Scientist: The target is a bacterial CAP domain-containing protein, with this sequence: MFECLALLLQLHGCSPGVAAVAEKSATLNEFRTGNGLSELRVDPKMVQLAKAHAEDMARREHMDHNGFFEKRGPAGARAENVLYGCATMTCTIQNWIKSPGHRSNMLLADVKTYGLASAKSKSGVEYWALELGSGK

The starting minibinder is: VYLHNPRRYFKDKTPGSVAKQIAQTKINLKIEKEELKNKDLTKKERKWIKEDIKQDKKNLKELKKKYKKLLKSEKK

Computed backbone of the complex, before any changes:
């Protein structure tokens, strides 16, 4: 048994449709390029915002967007996805892809940067935050 | 695994920007109400969604007031 699915769409000998390969993406940028969009740059500022929020959610054991409009938006974030319960980036990305609103944020044409981070609570559950920025 | 409604930030404080935020808040409310129908939610997750609905309803009322104020300011 072998797997021909191209994670980076570089294996031209395996012929799933571009959309079908994109639905199995493990990263934000795989999903974006699979949908005909440019890659986003990692921005240390977006990473810091994502990590701080993931840590805050994990500390409180409460998943929310608290502080997005008051802190992260003014600091440069233009969209935010959160998730609770996945242990891996692949799980997190795939669950966001299946959610229409989260998927729409991942495919925004007018963002240029991102930061993606997670933090574990004391109970061992992982909280994830994605911050998408305009690049300015 | 639990997903919370995503957020969008519209930077400008114009009537158009506030109208976009109103539209997004209405969309979020629709999704949150539909999510409450999921029988697999834990008690904690259900409480979180109900809190979001309450806050989004409050935010929507405040955004509509802001929209009206911004329209008056443009007519001066």
């Amino acid at each position: 048994m072998f797997e021909c699915l191209a994670l980076l769409l570089q294996l031209h000998g395996c012929s799933p449709g571009v959309a079908a390969v994109a639905e199995k993406s493990a990263t934000l940028n795989e999903f974006r390029t699979g949908n005909g969009l440019s890659e986003l740059r990692v921005d240390p500022k977006m990473v810091q915002l994502a990590k701080a929020h993931a840590e805050d959610m994990a500390r409180r054991e409460h998943m929310d967007h608290n502080g997005f409009f008051e802190k992260r938006g003014p600091a440069g974030a233009r969209a935010e996805n959160v998730l609770y319960g996945c242990a891996t980036m692949t799980c997190t990305i795939q669950n966001w892809i299946k959610s229409p609103g989260h998927r729409s944020n991942m495919l925004l044409a007018d963002v240029k940067t991102y930061g993606l981070a997670s933090a574990k609570s004391k109970s061992g559950v992982e909280y994830w935050a994605l911050e998408l920025g305009s690049g300015k | 695994v639990y997903l919370h409604n995503p957020r969008r930030y519209f930077k400008d404080k114009t009537p158009g920007s506030v109208a976009k935020q109103i539209a997004q808040t209405k969309i979020n409310l629709k999704i949150e109400k539909e999510e409450l129908k999921n029988k697999d939610l834990t008690k904690k997750e259900r409480k979180w969604i109900k809190e979001d609905i309450k806050q989004d309803k409050k935010n929507l009322k405040e955004l509509k007031k802001k929209y009206k104020k911004l329209l008056k300011s443009e007519k001066k």

Colleague: All the structures and outcomes we discuss are computed predictions for the binding interface, not measurements.

Scientist: What happens in the first round, with V1M and W48I in the binder?

Colleague: Predicted affinity is lower, so the starting design remains the incumbent, our best so far. V1, at the tip of the binder's N-terminal loop, lies against target L83, G85, C86 and N95. W48, in the second helix, touches target H62 and M63 and hydrogen-bonds to H62. The variant has no reliable pose to show what becomes of these contacts.

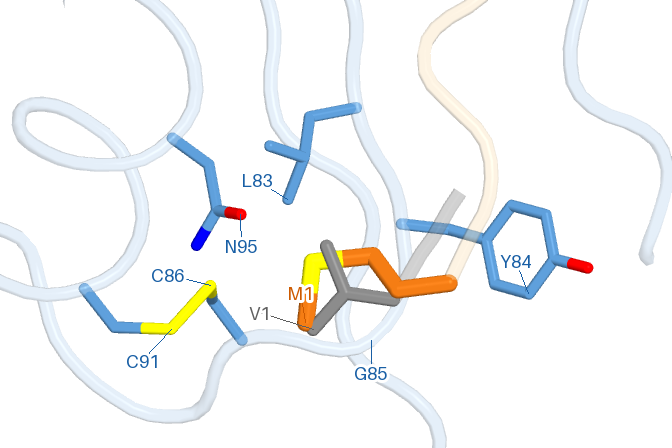
V1M near target L83, G85, C86 and N95, with the old side chain gray, the new one orange and target residues blue. Here and below, any dashes link polar atoms that lie close in one sampled model; the text goes by what most predictions agree on, which may be fewer bonds.

Scientist: And V1R, R8D and E45L?

Colleague: They are predicted to weaken binding greatly, and the placement is again uncertain. Binder R8, in a short strand, normally rests on target L108, while E45 in the second helix only grazes target Y84. Reversing the charge at position 8 or adding one at the tip could be costly, but the effects can't be separated.

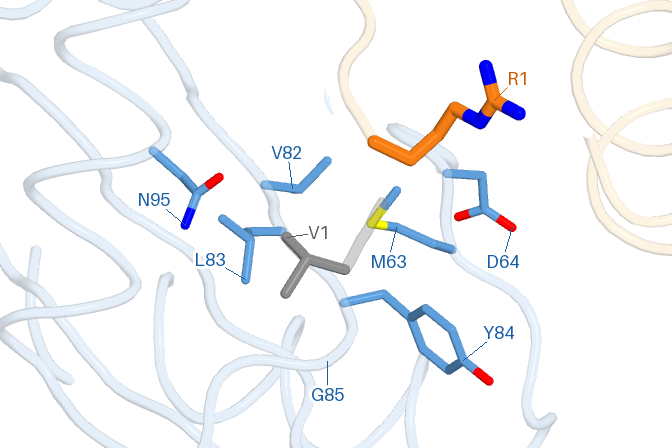
V1R, overlaid on the incumbent's pose, near target L83, Y84, G85 and N95.

Scientist: What about L3A, N5P and P6A, all in the N-terminal loop?

Colleague: This variant is predicted to bind better and becomes the incumbent. A3 keeps target L83 but loses N95, A6 keeps target H102 but loses G101, and P5 preserves the backbone hydrogen bond to target H65. Binder E45 gains a hydrogen bond to target Y84. Since the loop touches less, the benefit may come from the moved proline favoring its bound shape.

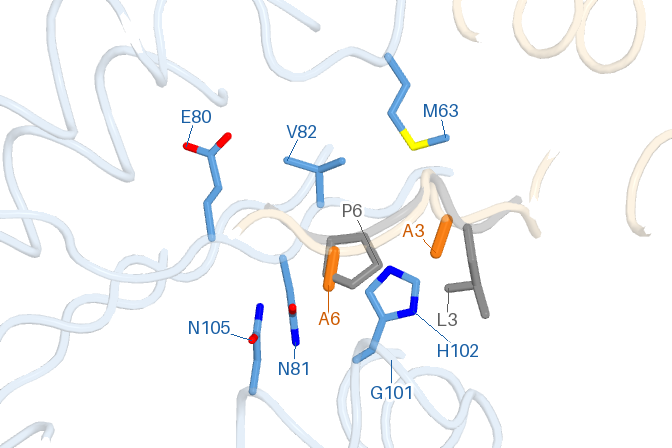
L3A and P6A near target M63, V82, G101 and H102.

Scientist: How do V1Y, R7L and K11Q compare with that?

Colleague: They are expected to hurt. Y1 gives up target L83 and N95 and reaches C91. In the strand, L7 retains arginine's contacts with target H65, F68 and F69 and its backbone bonds to E80 and N105. Q11, just past the strand, removes a positive charge near target R78 but hardly touches it. The shifted tip is one possible cause.

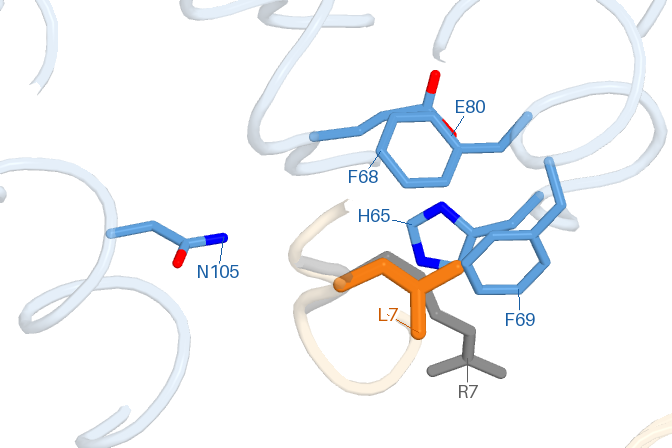
R7L among target H65, F68, F69 and E80.

Scientist: Suppose we take H4W, R7G and R8K.

Colleague: Predicted affinity is lower, with no dependable pose. In the incumbent, loop residue H4 sits against target M63 and D64 and hydrogen-bonds to the M63 backbone. Tryptophan may be too bulky there, and glycine at position 7 leaves no side chain to cover target F68 and F69.

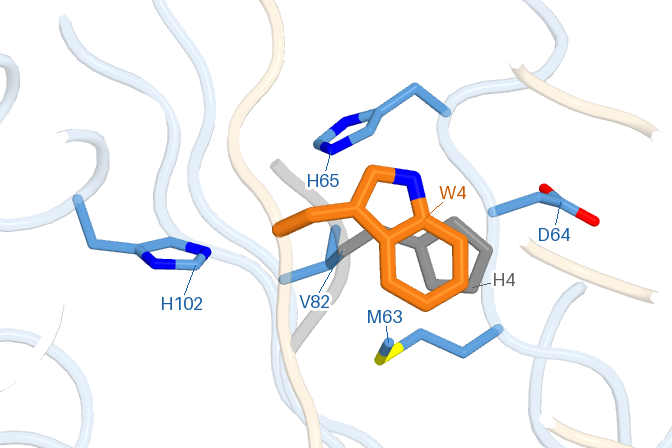
H4W beside target M63, D64 and H65.

Scientist: What do R7K, R8Y and E51M do?

Colleague: They are predicted to weaken binding. Lysine keeps the charge at position 7, but tyrosine removes it at 8, and methionine can't reproduce the hydrogen bond from E51, in the second helix, to target H62. The pose is too uncertain to say which matters.

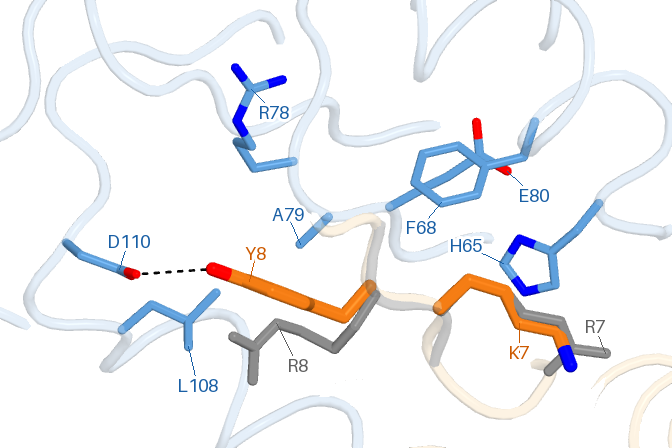
R7K and R8Y near target F68, E80, L108 and D110.

Scientist: And V1A, A3L and R8W?

Colleague: That combination is predicted to bind worse. A1 loses valine's contacts and merely brushes target Y84, while L3 adds target N95 and H102. W8 leaves target L108 for A79, and binder Q21 loses target F69. The extra packing at position 3 apparently doesn't make up for the rest.

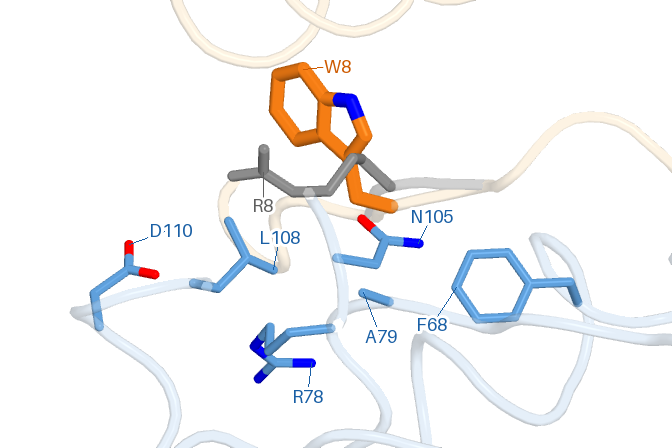
R8W near target A79, L108 and D110.

Scientist: How about methionines, V1M and R7M?

Colleague: The pair is expected to hurt. M7 keeps arginine's partners, but M1 moves from valine's site onto target Y84. Binder Y2 loses its packing and backbone hydrogen bond with Y84, and A3 loses target L83. That suggests the N-terminus is pulling away from the target's strand.

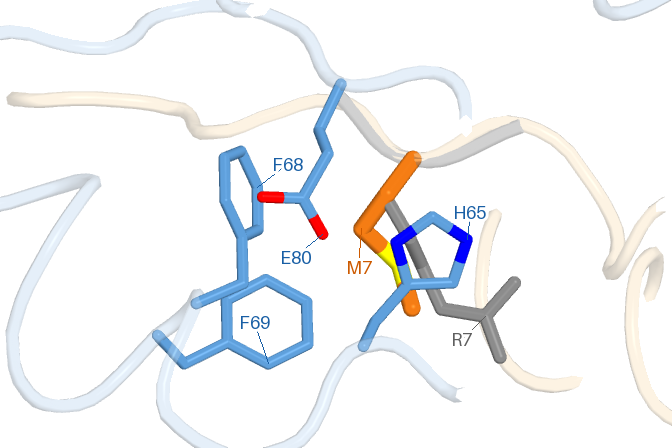
R7M beside target H65, F68, F69 and E80.

Scientist: What comes of H4L and N59Q?

Colleague: Predicted affinity is much higher, and this is the new incumbent. L4 gives up histidine's hydrogen bond to the target M63 backbone, yet still nestles against M63 and D64 and keeps its own backbone bond to target H102. In the second helix, the longer Q59 reaches target F69, where asparagine had no stable contact. A nonpolar leucine plausibly suits the methionine beside it, though either mutation could contribute.

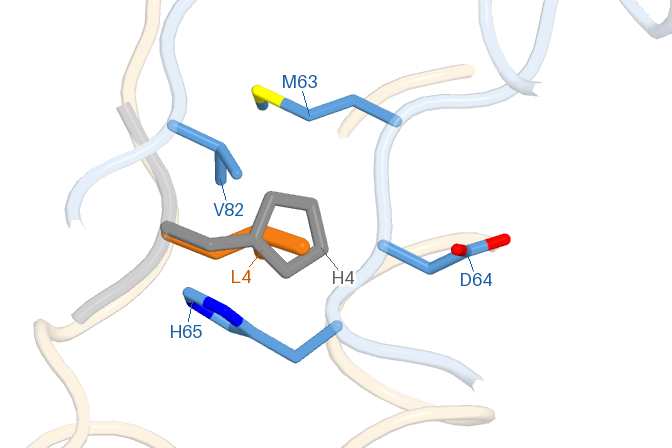
H4L beside target M63, D64, H65 and V82.

Scientist: From there, what about R8H and E51Y?

Colleague: They are predicted to weaken binding. H8 still touches target L108. Y51 trades the hydrogen bond to target H62 for one to N66 and lies against H62, D64 and N66, while binder W48 gains target Y127. The added contacts don't explain the result, though losing either charge might.

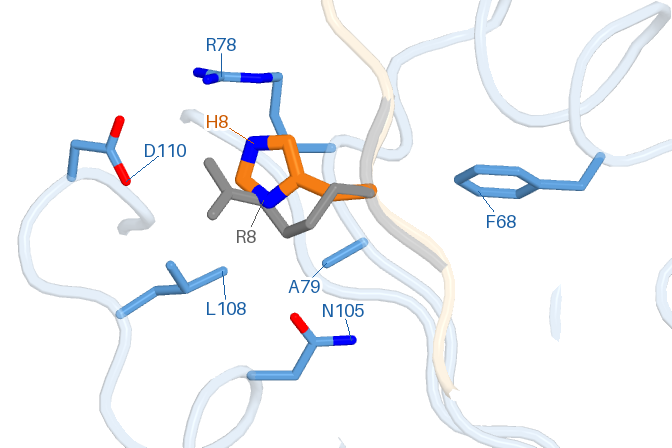
R8H near target N105, L108 and D110.

Scientist: And L4K, R8A and E51L?

Colleague: This variant is predicted to bind far worse and has no trustworthy pose. Lysine brings a charge to leucine's place beside target M63, alanine shortens the side chain that reached target L108, and leucine can't make glutamate's hydrogen bond to target H62. Any of these could contribute.

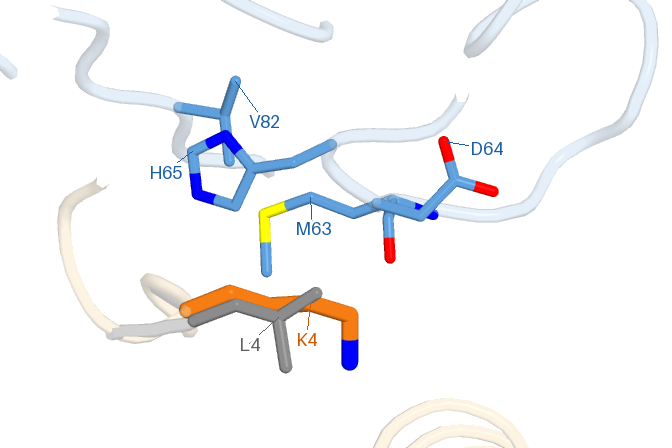
L4K near target M63, D64 and H65.

Scientist: How do L4Q, R7N and K44T fare?

Colleague: Predicted affinity is much lower. Q4 keeps leucine's contacts, adds target H65 and hydrogen-bonds to the target D64 backbone. N7 retains arginine's partners, and T44, in the second helix, loses lysine's faint contact with target E61 and Y84. Little is visibly lost, so the cost may lie in burying polar amides against methionine and phenylalanines.

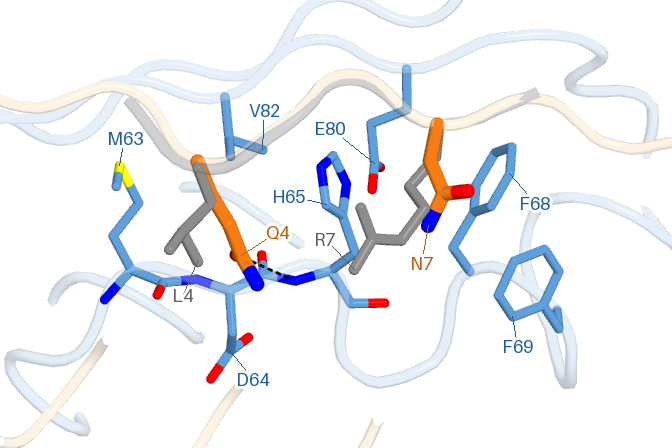
R7N and L4Q near target M63, D64, H65, F68 and F69.

Scientist: What about A3I with R8P?

Colleague: They are expected to hurt badly, and no convincing pose emerges. Isoleucine adds branched bulk where A3 meets target L83. Proline replaces the arginine on target L108 and may distort the strand, whose residues on either side make backbone bonds to target E80 and R78.

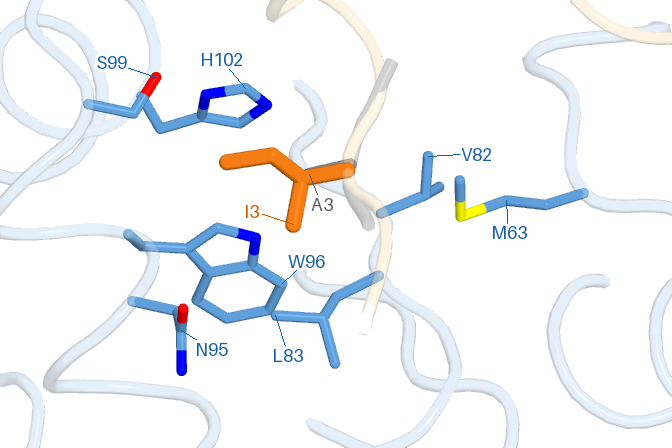
A3I near target L83, N95, W96 and H102.

Scientist: And L4Q with I27E and Q59H?

Colleague: These are predicted to weaken binding sharply. Q4 stays against target M63 and D64 and adds a hydrogen bond to the M63 backbone. H59 keeps target F69, and position 27, in the first helix, has no lasting target contact either way. Both variants with Q4 fare much worse despite a new hydrogen bond, which supports a nonpolar preference there without isolating it.

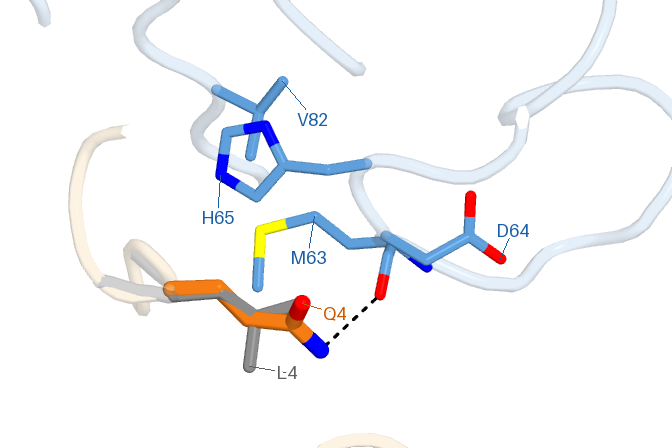
L4Q beside target M63, D64, H65 and V82.

Scientist: What if A3L and A6P restore those starting residues?

Colleague: Predicted affinity is about the same, and the incumbent stays. L3 adds target W96 and H102, and P6 regains target G101. Among other shifts, binder Y2 and E45 lose contacts with target Y84, and L4 loses target D64. Gains and losses may cancel, so the alanines don't appear essential.

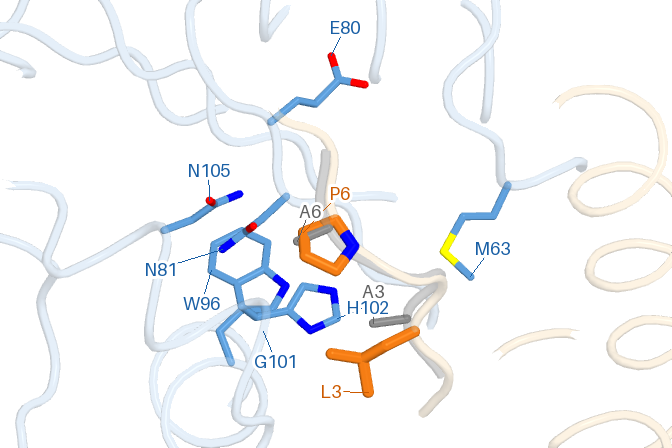
A3L and A6P near target W96, G101 and H102.

Scientist: What do V1A, K11P and W48I give?

Colleague: They are predicted to strengthen binding, and all are carried forward. A1 keeps only target L83. P11 lies against target R78 without lysine's like charge, and I48 retains tryptophan's contacts with target H62, M63 and Y84. Binder L4 gains target H65, and K44 settles on Y84 and hydrogen-bonds to target Y127, while E45 and E51 lose their hydrogen bonds. Relieving repulsion may help, but isn't isolated. V1A and W48I each appeared in a losing variant, so their context matters.

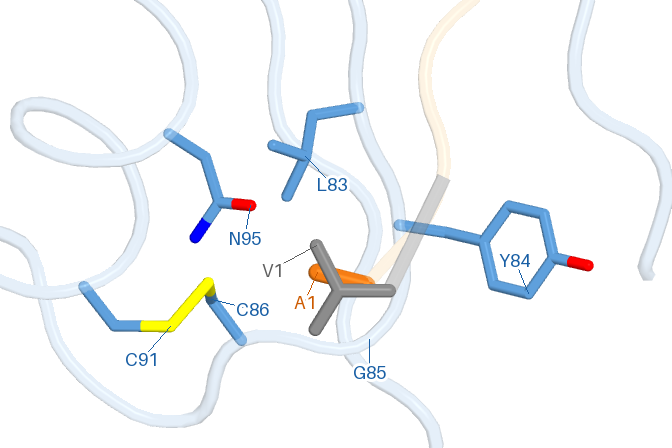
V1A near target L83, G85, C86 and N95.

Scientist: And A1T, R8T and Y9M?

Colleague: That variant is predicted to bind much worse. T1 leaves target L83 for G85, C86 and a hydrogen bond to N95. T8 bonds to target N105 but loses L108 and the salt bridge that R8 makes with target D110 in the incumbent. In the same strand, M9 keeps most of tyrosine's partners but loses target P74, and binder L4 loses target H65. Losing the charge pair and the aromatic ring probably outweighs the new bonds.

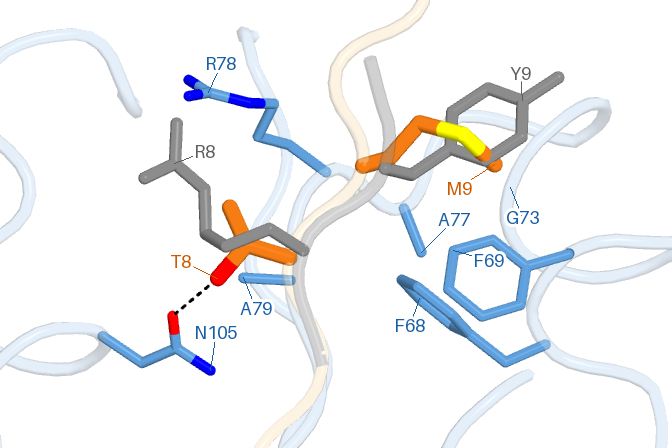
Y9M and R8T near target F68, F69, G73, R78 and N105.

Scientist: Which design is best overall?

Colleague: The one carrying V1A, L3A, H4L, N5P, P6A, K11P, W48I and N59Q. It has a confidently modelled interface and is predicted to bind far better than the start.

Its sequence is: AYALPARRYFPDKTPGSVAKQIAQTKINLKIEKEELKNKDLTKKERKIIKEDIKQDKKQLKELKKKYKKLLKSEKK

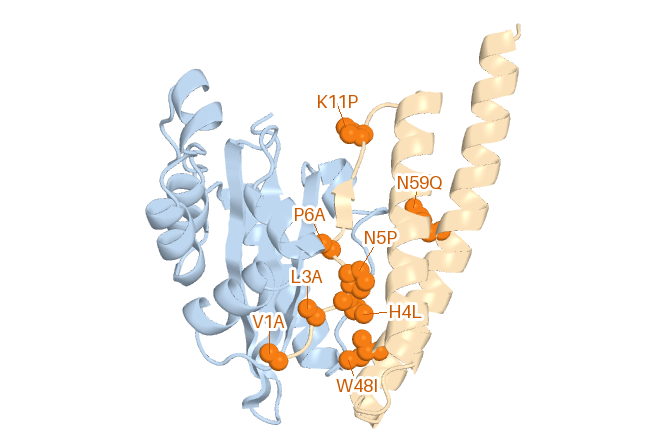
The final complex, with the target pale blue, the binder pale orange and side chains that differ from the start as orange spheres.

Scientist: So what does this target want from a binder?

Colleague: The predictions favor an extended N-terminal segment held by backbone hydrogen bonds: binder Y2 to target Y84, L4 to H102, P5 to H65, R7 to E80 and N105, and Y9 to R78. They favor a small nonpolar residue at position 1, leucine at 4 against target M63, and an aromatic at 9 over target F68, F69 and P74. Arginine is favored at 7, along target H65, F68 and F69, and at 8, by target L108 and D110. Every variant replacing either arginine is predicted to bind worse, though always alongside other mutations.

The best design also has uncharged P11 by target R78, and its second helix offers K44 to target Y127, I48 to H62 and M63, and Q59 to F69. Positions 3 and 6 tolerate alanines or the original leucine and proline. The predictions discourage large residues at position 1, polar or very bulky ones at 4, and giving up the strand's arginines or tyrosine for extra contacts elsewhere.